# Reading an Interface One Swap at a Time: A Nanobody Against DjlA

The target is the N-terminal domain-containing protein of the co-chaperone DjlA from a Marinimicrobia bacterium.

Target sequence: MDNQPEMTPLEAVTHLFVCLILADGRMDFEEREAWADAITELFPNHTEGRAVDFMQDASRTILMMDSFGRRNYAVGLCSMIKAHFSDDDLQNKFGPKVASLVEADGMVFSSEKEMVEDIEKELGIKITLED

Starting nanobody, the first baseline: QVQLQESGGGLVQAGGSLRLSCAASGTTFPIYAMGWYRQAPGKERELVAGILDNGSTNYADSVKGRFTISRDNAKNTVYLQMNSLKPEDTAVYYCAVYILLDPTYFLLRQYWGQGTQVTVSS

Folding the sequences together gives this model.
Amino acid sequence: MDNQPEMTPLEAVTHLFVCLILADGRMDFEEREAWADAITELFPNHTEGRAVDFMQDASRTILMMDSFGRRNYAVGLCSMIKAHFSDDDLQNKFGPKVASLVEADGMVFSSEKEMVEDIEKELGIKITLED
Amino acid sequence: QVQLQESGGGLVQAGGSLRLSCAASGTTFPIYAMGWYRQAPGKERELVAGILDNGSTNYADSVKGRFTISRDNAKNTVYLQMNSLKPEDTAVYYCAVYILLDPTYFLLRQYWGQGTQVTVSS
């Protein structure tokens, strides 16, 4: 219960997703729902109120960054995420959820593709994006 | 329609001061975050300073101690006091805000100003 270090795995994943979501300067319902679906699969015992609190805290942190800062932040988050998940879960659960998030509004921006490439490198996985 | 009106830019000698202002209008939704960014020719746009609805601030290392961001929530206006200006501060400065469109789902939308030129001569 008491993961009172600076960041839990649920928190780290939420912060990484917010980095991707805010790449175009907005948080839309489809991306919000893609994050919620990902958290439900990756952390099936999570408390929904706690997850929403992490989403809001992530936004406060990330809105205060420029694109360079966000990429560096995302890379740093990957080390915590890698430590939590098996290689199989990273490739077969985490990766597809990142793809679903990035594709949630039907468009993939170049800044999102660059961040996905950073995530692939840091986690040692391949993330397949449609069109 | 949300509109951002920037003012206060101009030409100033090194060591001088300017105060930028940016007023947001055309919305009844809360403004969650406000900030200033700058872009010099040939460079990427960078964050200069940001301020949240709770008053928390953040500054680029290059401007800490020289620039101060503040906001007036009654006027939906953000300010950037720029002191001890250097030629390296020369750039177009952009105001940006994030508006909270839905607090239940935490939906946000960013809006940008047109930019104001700041030129610091040596």

Every structure and every outcome below was computed by a model; nothing here has been measured at the bench, so all effects are predictions.

## 1. p.Tyr98Trp

Residues are counted sequentially along each chain, not by an antibody numbering scheme. Tyr98 sat in the binder's third loop, CDR3. Its ring packed against Gly25 and Leu63 of the target, and it hydrogen-bonded to target Arg70. The swap put a larger aromatic, tryptophan, in its place.

The variant was predicted to bind more tightly than the baseline, so Trp98 was carried forward. In the model, Trp98 kept Gly25 and Leu63 and added target Leu22, while the bond to Arg70 disappeared. A likely reason is that the broader, greasier ring gained more from its nonpolar neighbors than the lost hydrogen bond had supplied.

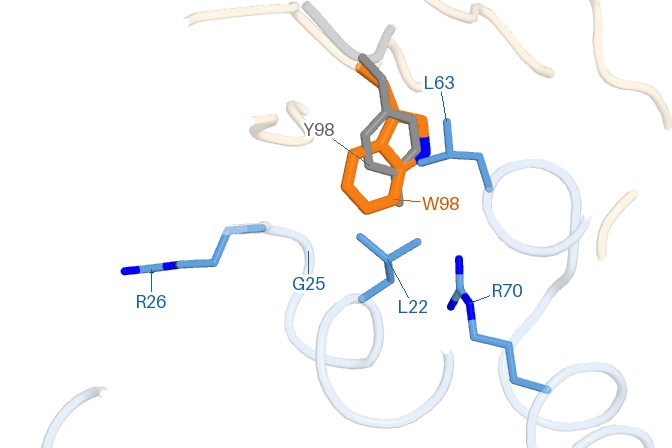
Close-up of p.Tyr98Trp, with the old side chain in gray, the new one in orange, and target residues including Leu22, Gly25, Leu63 and Arg70 in blue. Each close-up shows one of several predicted models, with close polar atoms joined by dashes; some don't hold up in repeat predictions, and the text doesn't count them.

## 2. p.Gly50Ala

Gly50 belonged to CDR2 and, having no side chain, made only slight contact with target Met64. Alanine added a single methyl group.

The swap was predicted to be neutral: the variant ranked about level with the baseline, which stayed as it was, with Gly50. Ala50 now packed against Met64, but the binder's framework residue Leu47 lost its packing on target Met65. One small gain and one small loss may simply have offset each other.

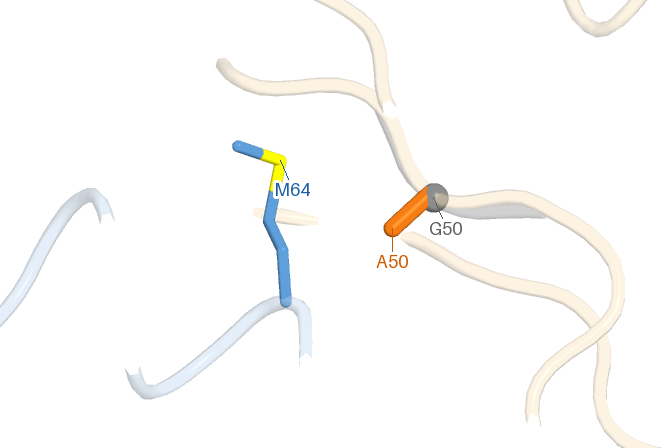
Close-up of p.Gly50Ala beside target Met64.

## 3. p.Asn58Ser

Asn58, also in CDR2, did two jobs on one target residue. Its side chain hydrogen-bonded to the backbone of Met64 and also packed against that residue. Serine is polar too, but shorter.

This variant scored below the baseline, by a clear but not extreme margin, and Asn58 was kept. Ser58 still packed on Met64, but the hydrogen bond was gone. Elsewhere, the binder's Phe106 picked up a contact with target Met27, which evidently did not compensate. The shorter side chain probably could not replace what asparagine's amide had offered.

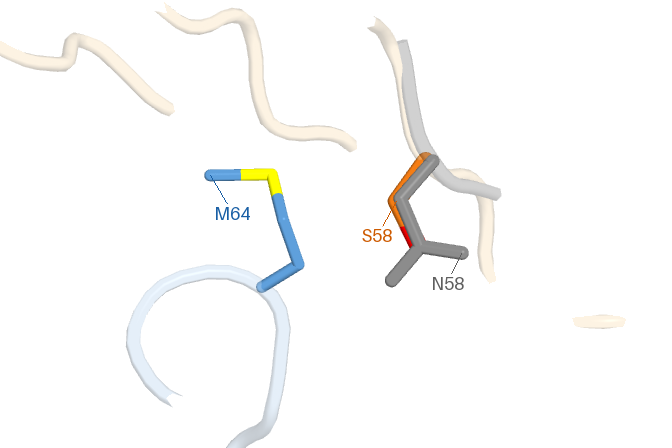
Close-up of p.Asn58Ser beside target Met64.

## 4. p.Asp53Tyr with p.Phe106Ser

Two swaps were made together. Asp53, in CDR2, only grazed target Arg60. Phe106, in CDR3, packed against Met55, Gln56 and Ser59 on a target helix. The first swap brought in an aromatic ring; the second took one away.

The pair was predicted to be severely damaging, and neither swap was kept. Tyr53 touched Arg60 no more than Asp53 had, while Ser106 retained only faint contact with Met27 and Gln56. The binder's Tyr32 also lost its hydrogen bond to Arg60, and Leu47 its packing on Met65. Loss of the large nonpolar ring at 106 is a plausible contributor, but the pair cannot show how the blame divides.

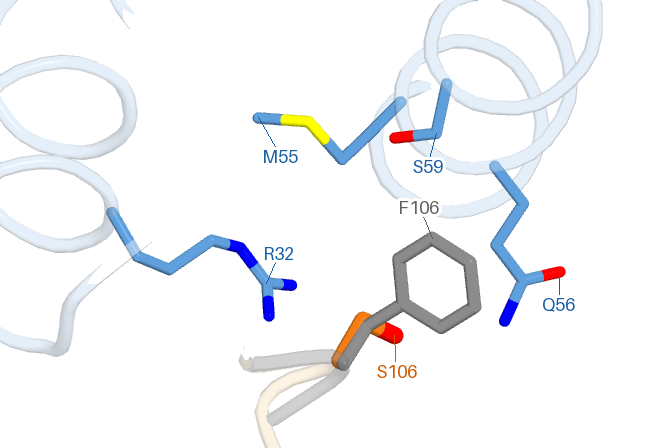
Close-up of p.Phe106Ser, with target Arg32, Met55, Gln56 and Ser59.

## 5. p.Gly50Gln with p.Phe106Ile

This variant returned to both positions with different chemistry. Gly50, barely in contact with Met64, became a long polar glutamine. Phe106, packed on Met55, Gln56 and Ser59, became isoleucine, which is still nonpolar but smaller and not aromatic.

It was predicted to bind far more weakly than the baseline, which was left unchanged. Gln50 did form a hydrogen bond to the backbone of target Leu63, so a new polar contact was no guarantee of a better prediction. Ile106 touched only Gln56, and Leu47 lost its backbone hydrogen bond to target Asp66. Isoleucine's smaller surface may explain the thinner contact at 106, though the two swaps remain tangled.

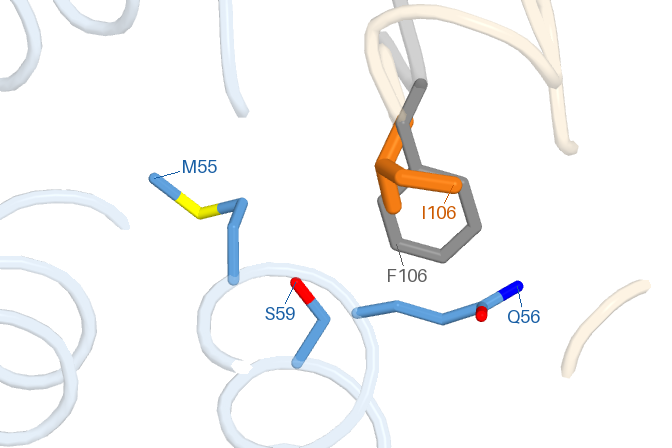
Close-up of p.Phe106Ile, with target Met55, Gln56 and Ser59.

## 6. p.Asp53Tyr with p.Leu108Val

Here the tyrosine at 53 appeared again, this time beside a change in CDR3. Leu108 shared a backbone-to-backbone hydrogen bond with target Met27, and its side chain packed on target Leu63. Valine is also nonpolar, but shorter.

The combination was predicted to be strongly deleterious, and both original residues stayed. The model could not settle on a trustworthy placement for this variant, so its contacts cannot be read. Trimming the side chain at 108 may have weakened the packing on Leu63, but with two swaps and no reliable pose, that is only a possibility.

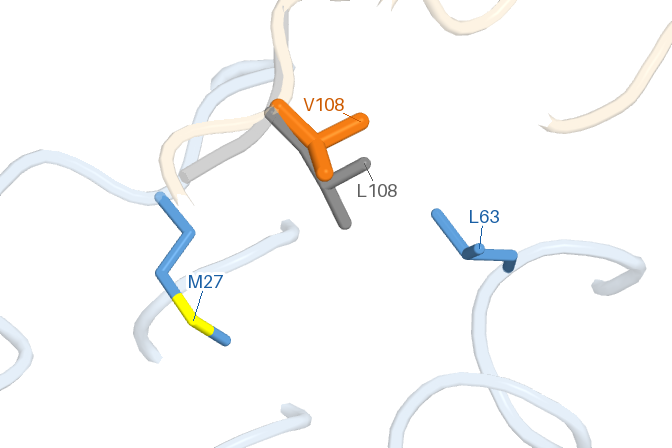
Close-up of p.Leu108Val, the variant laid onto the earlier design's pose, with target Met27 and Leu63.

## 7. p.Ile51Leu with p.Arg109Leu

Ile51, in CDR2, lightly touched target Met64. Arg109, in CDR3, lay near target Arg26, a pairing of like charges. The swaps exchanged one nonpolar residue for another at 51 and removed the positive charge at 109.

On paper, relieving a like-charge pairing sounds attractive. Even so, the variant scored far below the baseline, and neither leucine was adopted. Leu51 had no steady contact with the target, and Leu109 only brushed Met27. Leu47 lost its contacts with Met65 and Asp66, including the backbone hydrogen bond, although Tyr32 gained a bond to the backbone of Gln56. The weakened framework contacts fit the poor result, but which swap caused them is unknown.

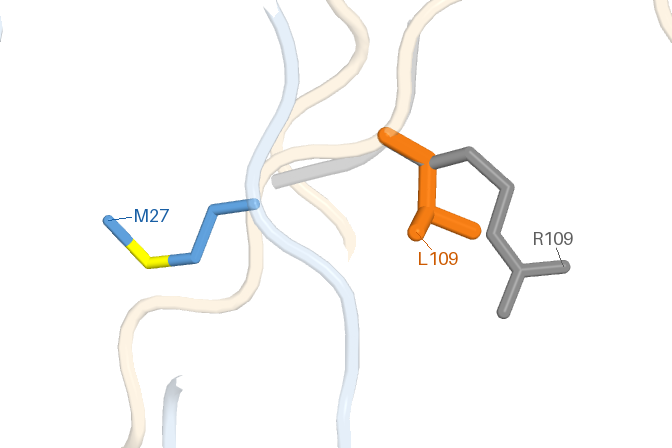
Close-up of p.Arg109Leu, the old binder laid onto the new pose, with target Met27.

## 8. p.Leu52Ile with p.Asp53Leu

These neighbors both sat in CDR2. Leu52 packed against target Arg60 and Met64, while Asp53 made slight contact with Arg60. The first swap changed the shape of a nonpolar side chain; the second replaced a negative charge with a greasy one.

The pair was predicted to be very harmful, and the baseline kept Leu52 and Asp53. No dependable pose emerged, so there were no new contacts to interpret. One sensible suspicion is that losing a negative charge near the positive Arg60 did not help, but the data do not separate that from the change at 52.

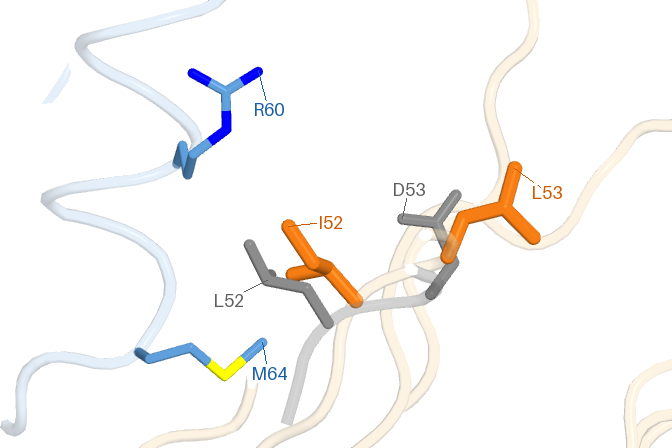
Close-up of p.Leu52Ile and p.Asp53Leu, with target Arg60 and Met64.

## 9. p.Gly50Leu

Position 50 was now tested alone with a bulky nonpolar residue. As before, the baseline's Gly50 scarcely reached Met64.

The variant was predicted to bind much more weakly, and Gly50 remained. Leu50 did pack on target Leu63, and the binder's Leu107 gained contact with target Arg32. In exchange, Leu47 lost its packing on Met65 and Asp66 as well as its backbone hydrogen bond to Asp66. The likely lesson is one of size: added bulk at 50 seems to have come at the expense of neighboring contacts.

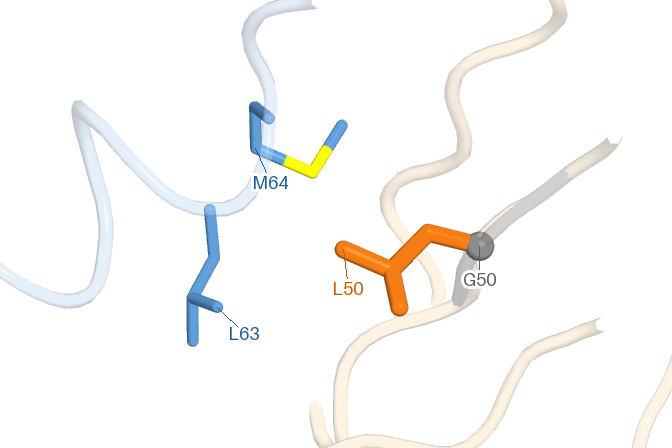
Close-up of p.Gly50Leu, the old binder laid onto the new pose, with target Leu63 and Met64.

## 10. p.Leu108Arg

Leu108 still had its backbone bond with Met27 and its side chain against Leu63. This swap, made alone, replaced that nonpolar side chain with a long, positively charged one.

It was predicted to be highly deleterious, and Leu108 was retained. The model gave no placement firm enough to reveal what Arg108 touched. A charged group is a poor substitute for a leucine resting on another leucine, which probably accounts for at least part of the drop.

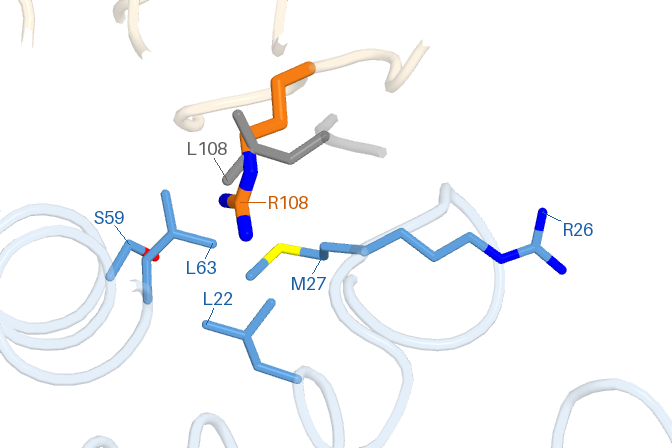
Close-up of p.Leu108Arg, with target Leu22, Arg26, Met27, Ser59 and Leu63.

## 11. p.Gln110Thr

Gln110, near the end of CDR3, packed on target Gly25 and shared a backbone-to-backbone hydrogen bond with it. Threonine kept some polarity but was shorter.

The variant was predicted to be far inferior to the baseline, so Gln110 stayed. The binder shifted on the target, and Thr110 packed on Arg26 instead of Gly25. Trp98, Tyr105 and Trp112 each found a new contact, but Trp98 lost Leu22, Tyr105 lost its packing on Phe29, and Leu47 lost its backbone bond to Asp66. The shorter side chain may have failed to hold the original arrangement, though the contacts do not prove what set off the shift.

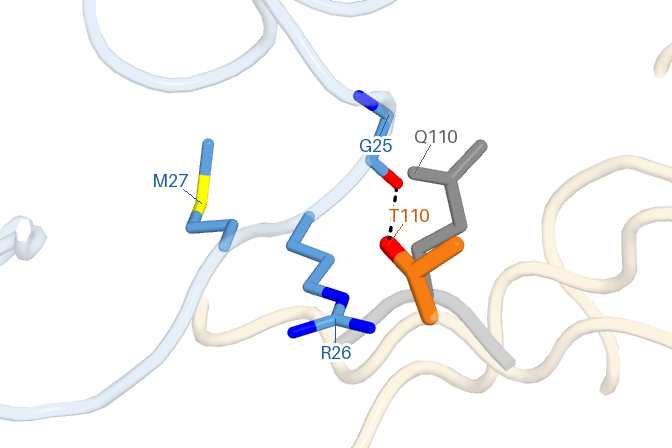
Close-up of p.Gln110Thr, the old binder laid onto the new pose, with target Gly25, Arg26 and Met27.

## 12. p.Gly50Asn with p.Leu108Phe

Gly50, with its faint touch on Met64, became a polar asparagine. Leu108, bonded through its backbone to Met27 and packed on Leu63, became a larger aromatic.

Despite several new contacts, the variant scored far below the baseline, and both swaps were dropped. Asn50 hydrogen-bonded to the backbone of Leu63. Phe108 kept the backbone bond with Met27 and packed on Leu22, Arg26 and Met27, but no longer on Leu63. Tyr32 exchanged its bond to Arg60's side chain for one to its backbone, and Leu47 lost contacts with Met65 and Asp66. The added bulk may have disturbed its surroundings, but the contact list alone does not account for so large a fall.

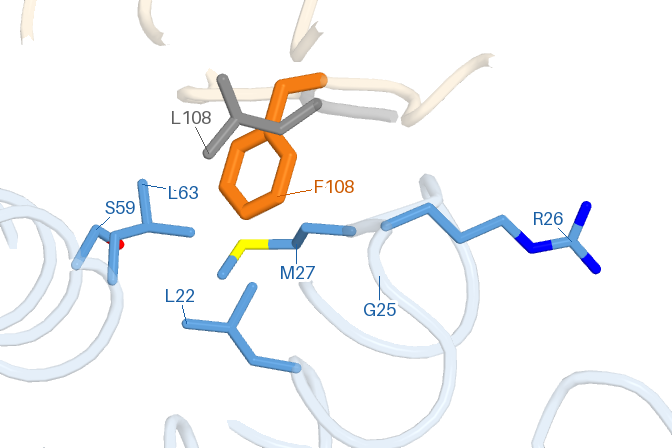
Close-up of p.Leu108Phe, with target Leu22, Gly25, Arg26, Met27, Ser59 and Leu63.

## 13. p.Asn54Asp with p.Ser56Pro

Both swaps fell in CDR2. Asn54 lightly touched target Arg60, and Ser56 lightly touched Met64. Aspartate introduced a negative charge at 54; proline introduced a more rigid residue at 56.

The pair was predicted to be beneficial, by a clear margin, and both swaps joined Trp98 in the baseline. Asp54 formed a salt bridge with Arg60, while Pro56 made only light contact with Arg60 and Met64. Opposite charges make the salt bridge the more visible explanation, but proline's share was never tested separately.

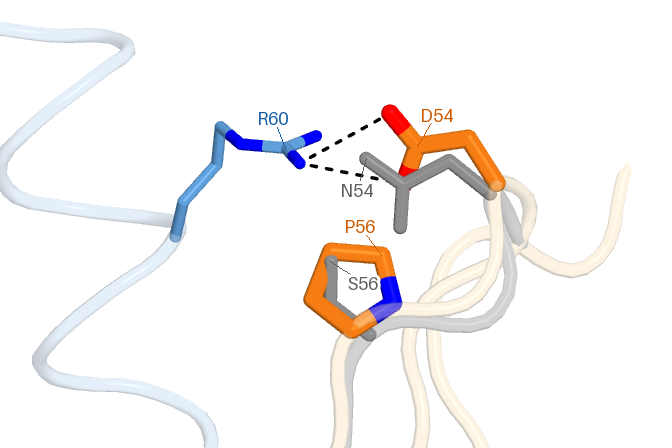
Close-up of p.Asn54Asp and p.Ser56Pro, with target Arg60.

## 14. p.Ile51Trp

Ile51 was revisited alone, against the updated baseline. It touched Met64 only slightly, and the swap replaced it with the largest aromatic side chain.

The variant was predicted to be severely damaging, so Ile51 remained. Trp51 made no more of Met64 than isoleucine had, and nearby Asn58 lost its packing on that same residue. Excess size is a reasonable guess, but the modest change in contacts does not fully explain the size of the loss.

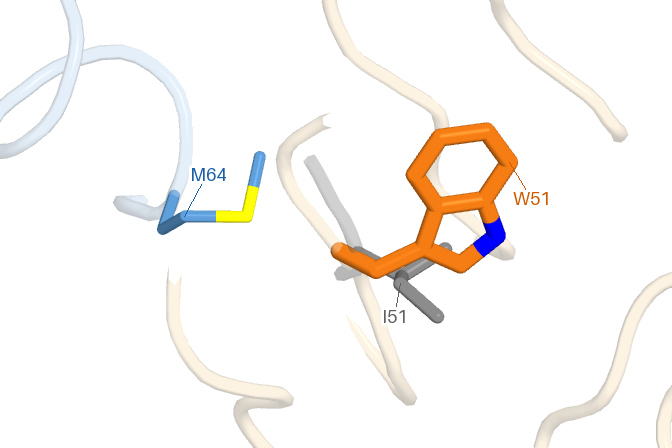
Close-up of p.Ile51Trp beside target Met64.

## 15. p.Leu107Val

Leu107, in CDR3, packed against target Asp28 and Phe29. Valine preserved the nonpolar character with a shorter side chain.

The swap was predicted to be harmful, plainly but not drastically, and Leu107 was kept. Val107 made only weak contact with Met27, Asp28 and Phe29. The binder's Asp53 gained a salt bridge with Arg60, yet the variant still fell short. Reduced nonpolar surface at 107 is the probable cause.

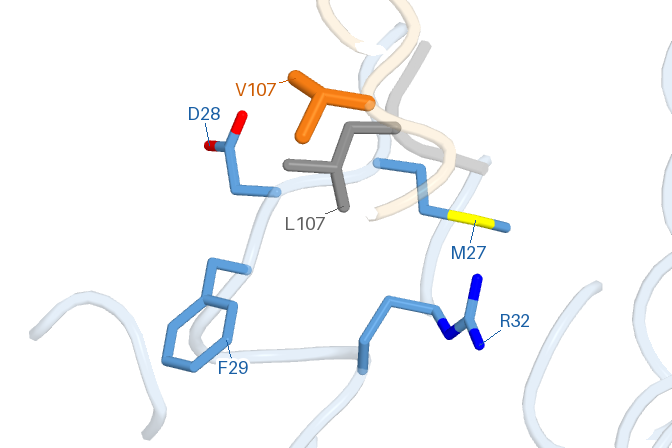
Close-up of p.Leu107Val, with target Met27, Asp28, Phe29 and Arg32.

## 16. p.Tyr32Phe

Tyr32, in CDR1, packed on target Arg60 and Leu63 and hydrogen-bonded to Arg60. Phenylalanine kept the ring but removed the hydroxyl.

This variant was predicted to bind far more weakly, and Tyr32 stayed. Phe32 still packed on Arg60 and Leu63, and added Gln56, but could not make the hydrogen bond. Asp53 gained a salt bridge with Arg60, and Phe106 reached Met27; against that, contacts from Tyr37 and Leu47 to Asp66, and from Leu107 to Phe29, were lost. The missing hydroxyl probably mattered, alongside these wider changes.

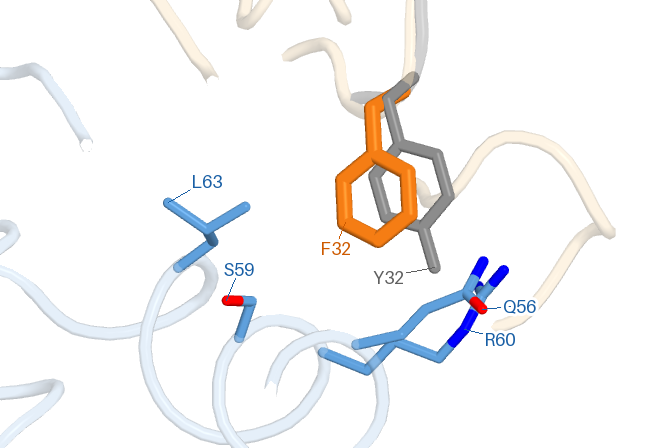
Close-up of p.Tyr32Phe, with target Gln56, Ser59, Arg60 and Leu63.

## 17. p.Trp98Phe with p.Phe106Tyr

The last variant altered two aromatics in CDR3. Trp98 packed on Leu22, Gly25 and Leu63, and its side chain hydrogen-bonded to the backbone of Leu63. Phe106 packed on Met55, Gln56 and Ser59. One swap gave a smaller ring; the other added a hydroxyl.

Together they were predicted to be clearly disadvantageous, and neither was adopted. Phe98 lost Leu22 and the hydrogen bond, and Tyr106 lost Met55. A new salt bridge between Asp53 and Arg60 did not rescue the variant. Phenylalanine's smaller, wholly nonpolar ring fits the losses at 98, but the effect of each swap remains unseparated.

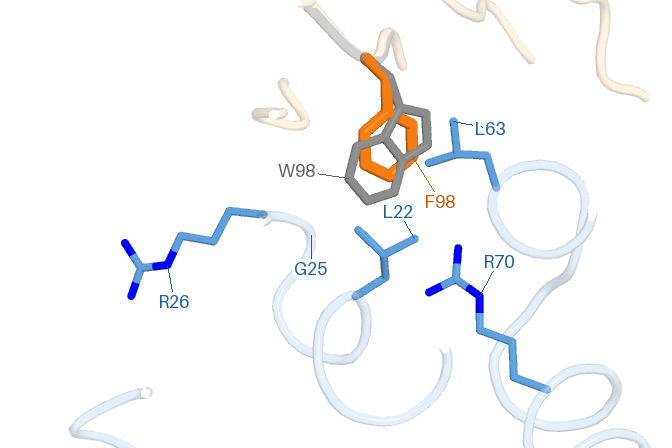
Close-up of p.Trp98Phe, with target Leu22, Gly25, Arg26, Leu63 and Arg70.

## The final design

The overall best was the baseline established in section 13, carrying p.Tyr98Trp, p.Asn54Asp and p.Ser56Pro. It was predicted to be far better than the starting nanobody.

Final sequence: QVQLQESGGGLVQAGGSLRLSCAASGTTFPIYAMGWYRQAPGKERELVAGILDDGPTNYADSVKGRFTISRDNAKNTVYLQMNSLKPEDTAVYYCAVWILLDPTYFLLRQYWGQGTQVTVSS

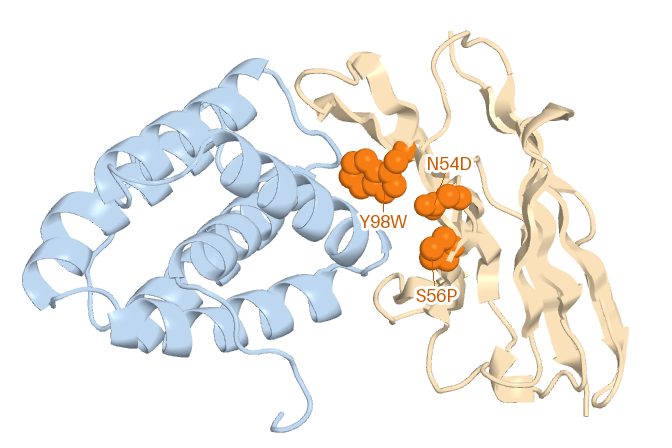
The whole final complex, with the target in pale blue, the binder in pale orange, and the side chains that differ from the start as orange spheres.

## What this target wants from a binder

The predictions favored a broad aromatic at 98, set against Leu22, Gly25 and Leu63: tryptophan outranked tyrosine, while phenylalanine lost ground in a paired variant. They also favored leucine at 107 and 108, where the side chains met Phe29 and Leu63 respectively. Arginine at 108 fared very badly alone; the valine and phenylalanine results there came from pairs. Phenylalanine at 106 was the best residue seen, but all its alternatives were tested in combination.

Around Arg60, the modelled interface favored tyrosine at 32, with both ring and hydroxyl, and probably a negative charge at 54, although that swap arrived with proline at 56. Asparagine at 58 suited the backbone of Met64, and glutamine at 110 suited Gly25.

Position 50 called for something small: alanine was tolerated, leucine was not, and the larger polar residues failed in pairs. Tryptophan at 51 was also poorly predicted. The broader caution is to avoid bulk in CDR2 where the fit is already close, and to avoid judging a swap by its new contacts alone. Several variants gained a hydrogen bond or salt bridge and still scored worse, often as Leu47 lost its hold near Met65 and Asp66.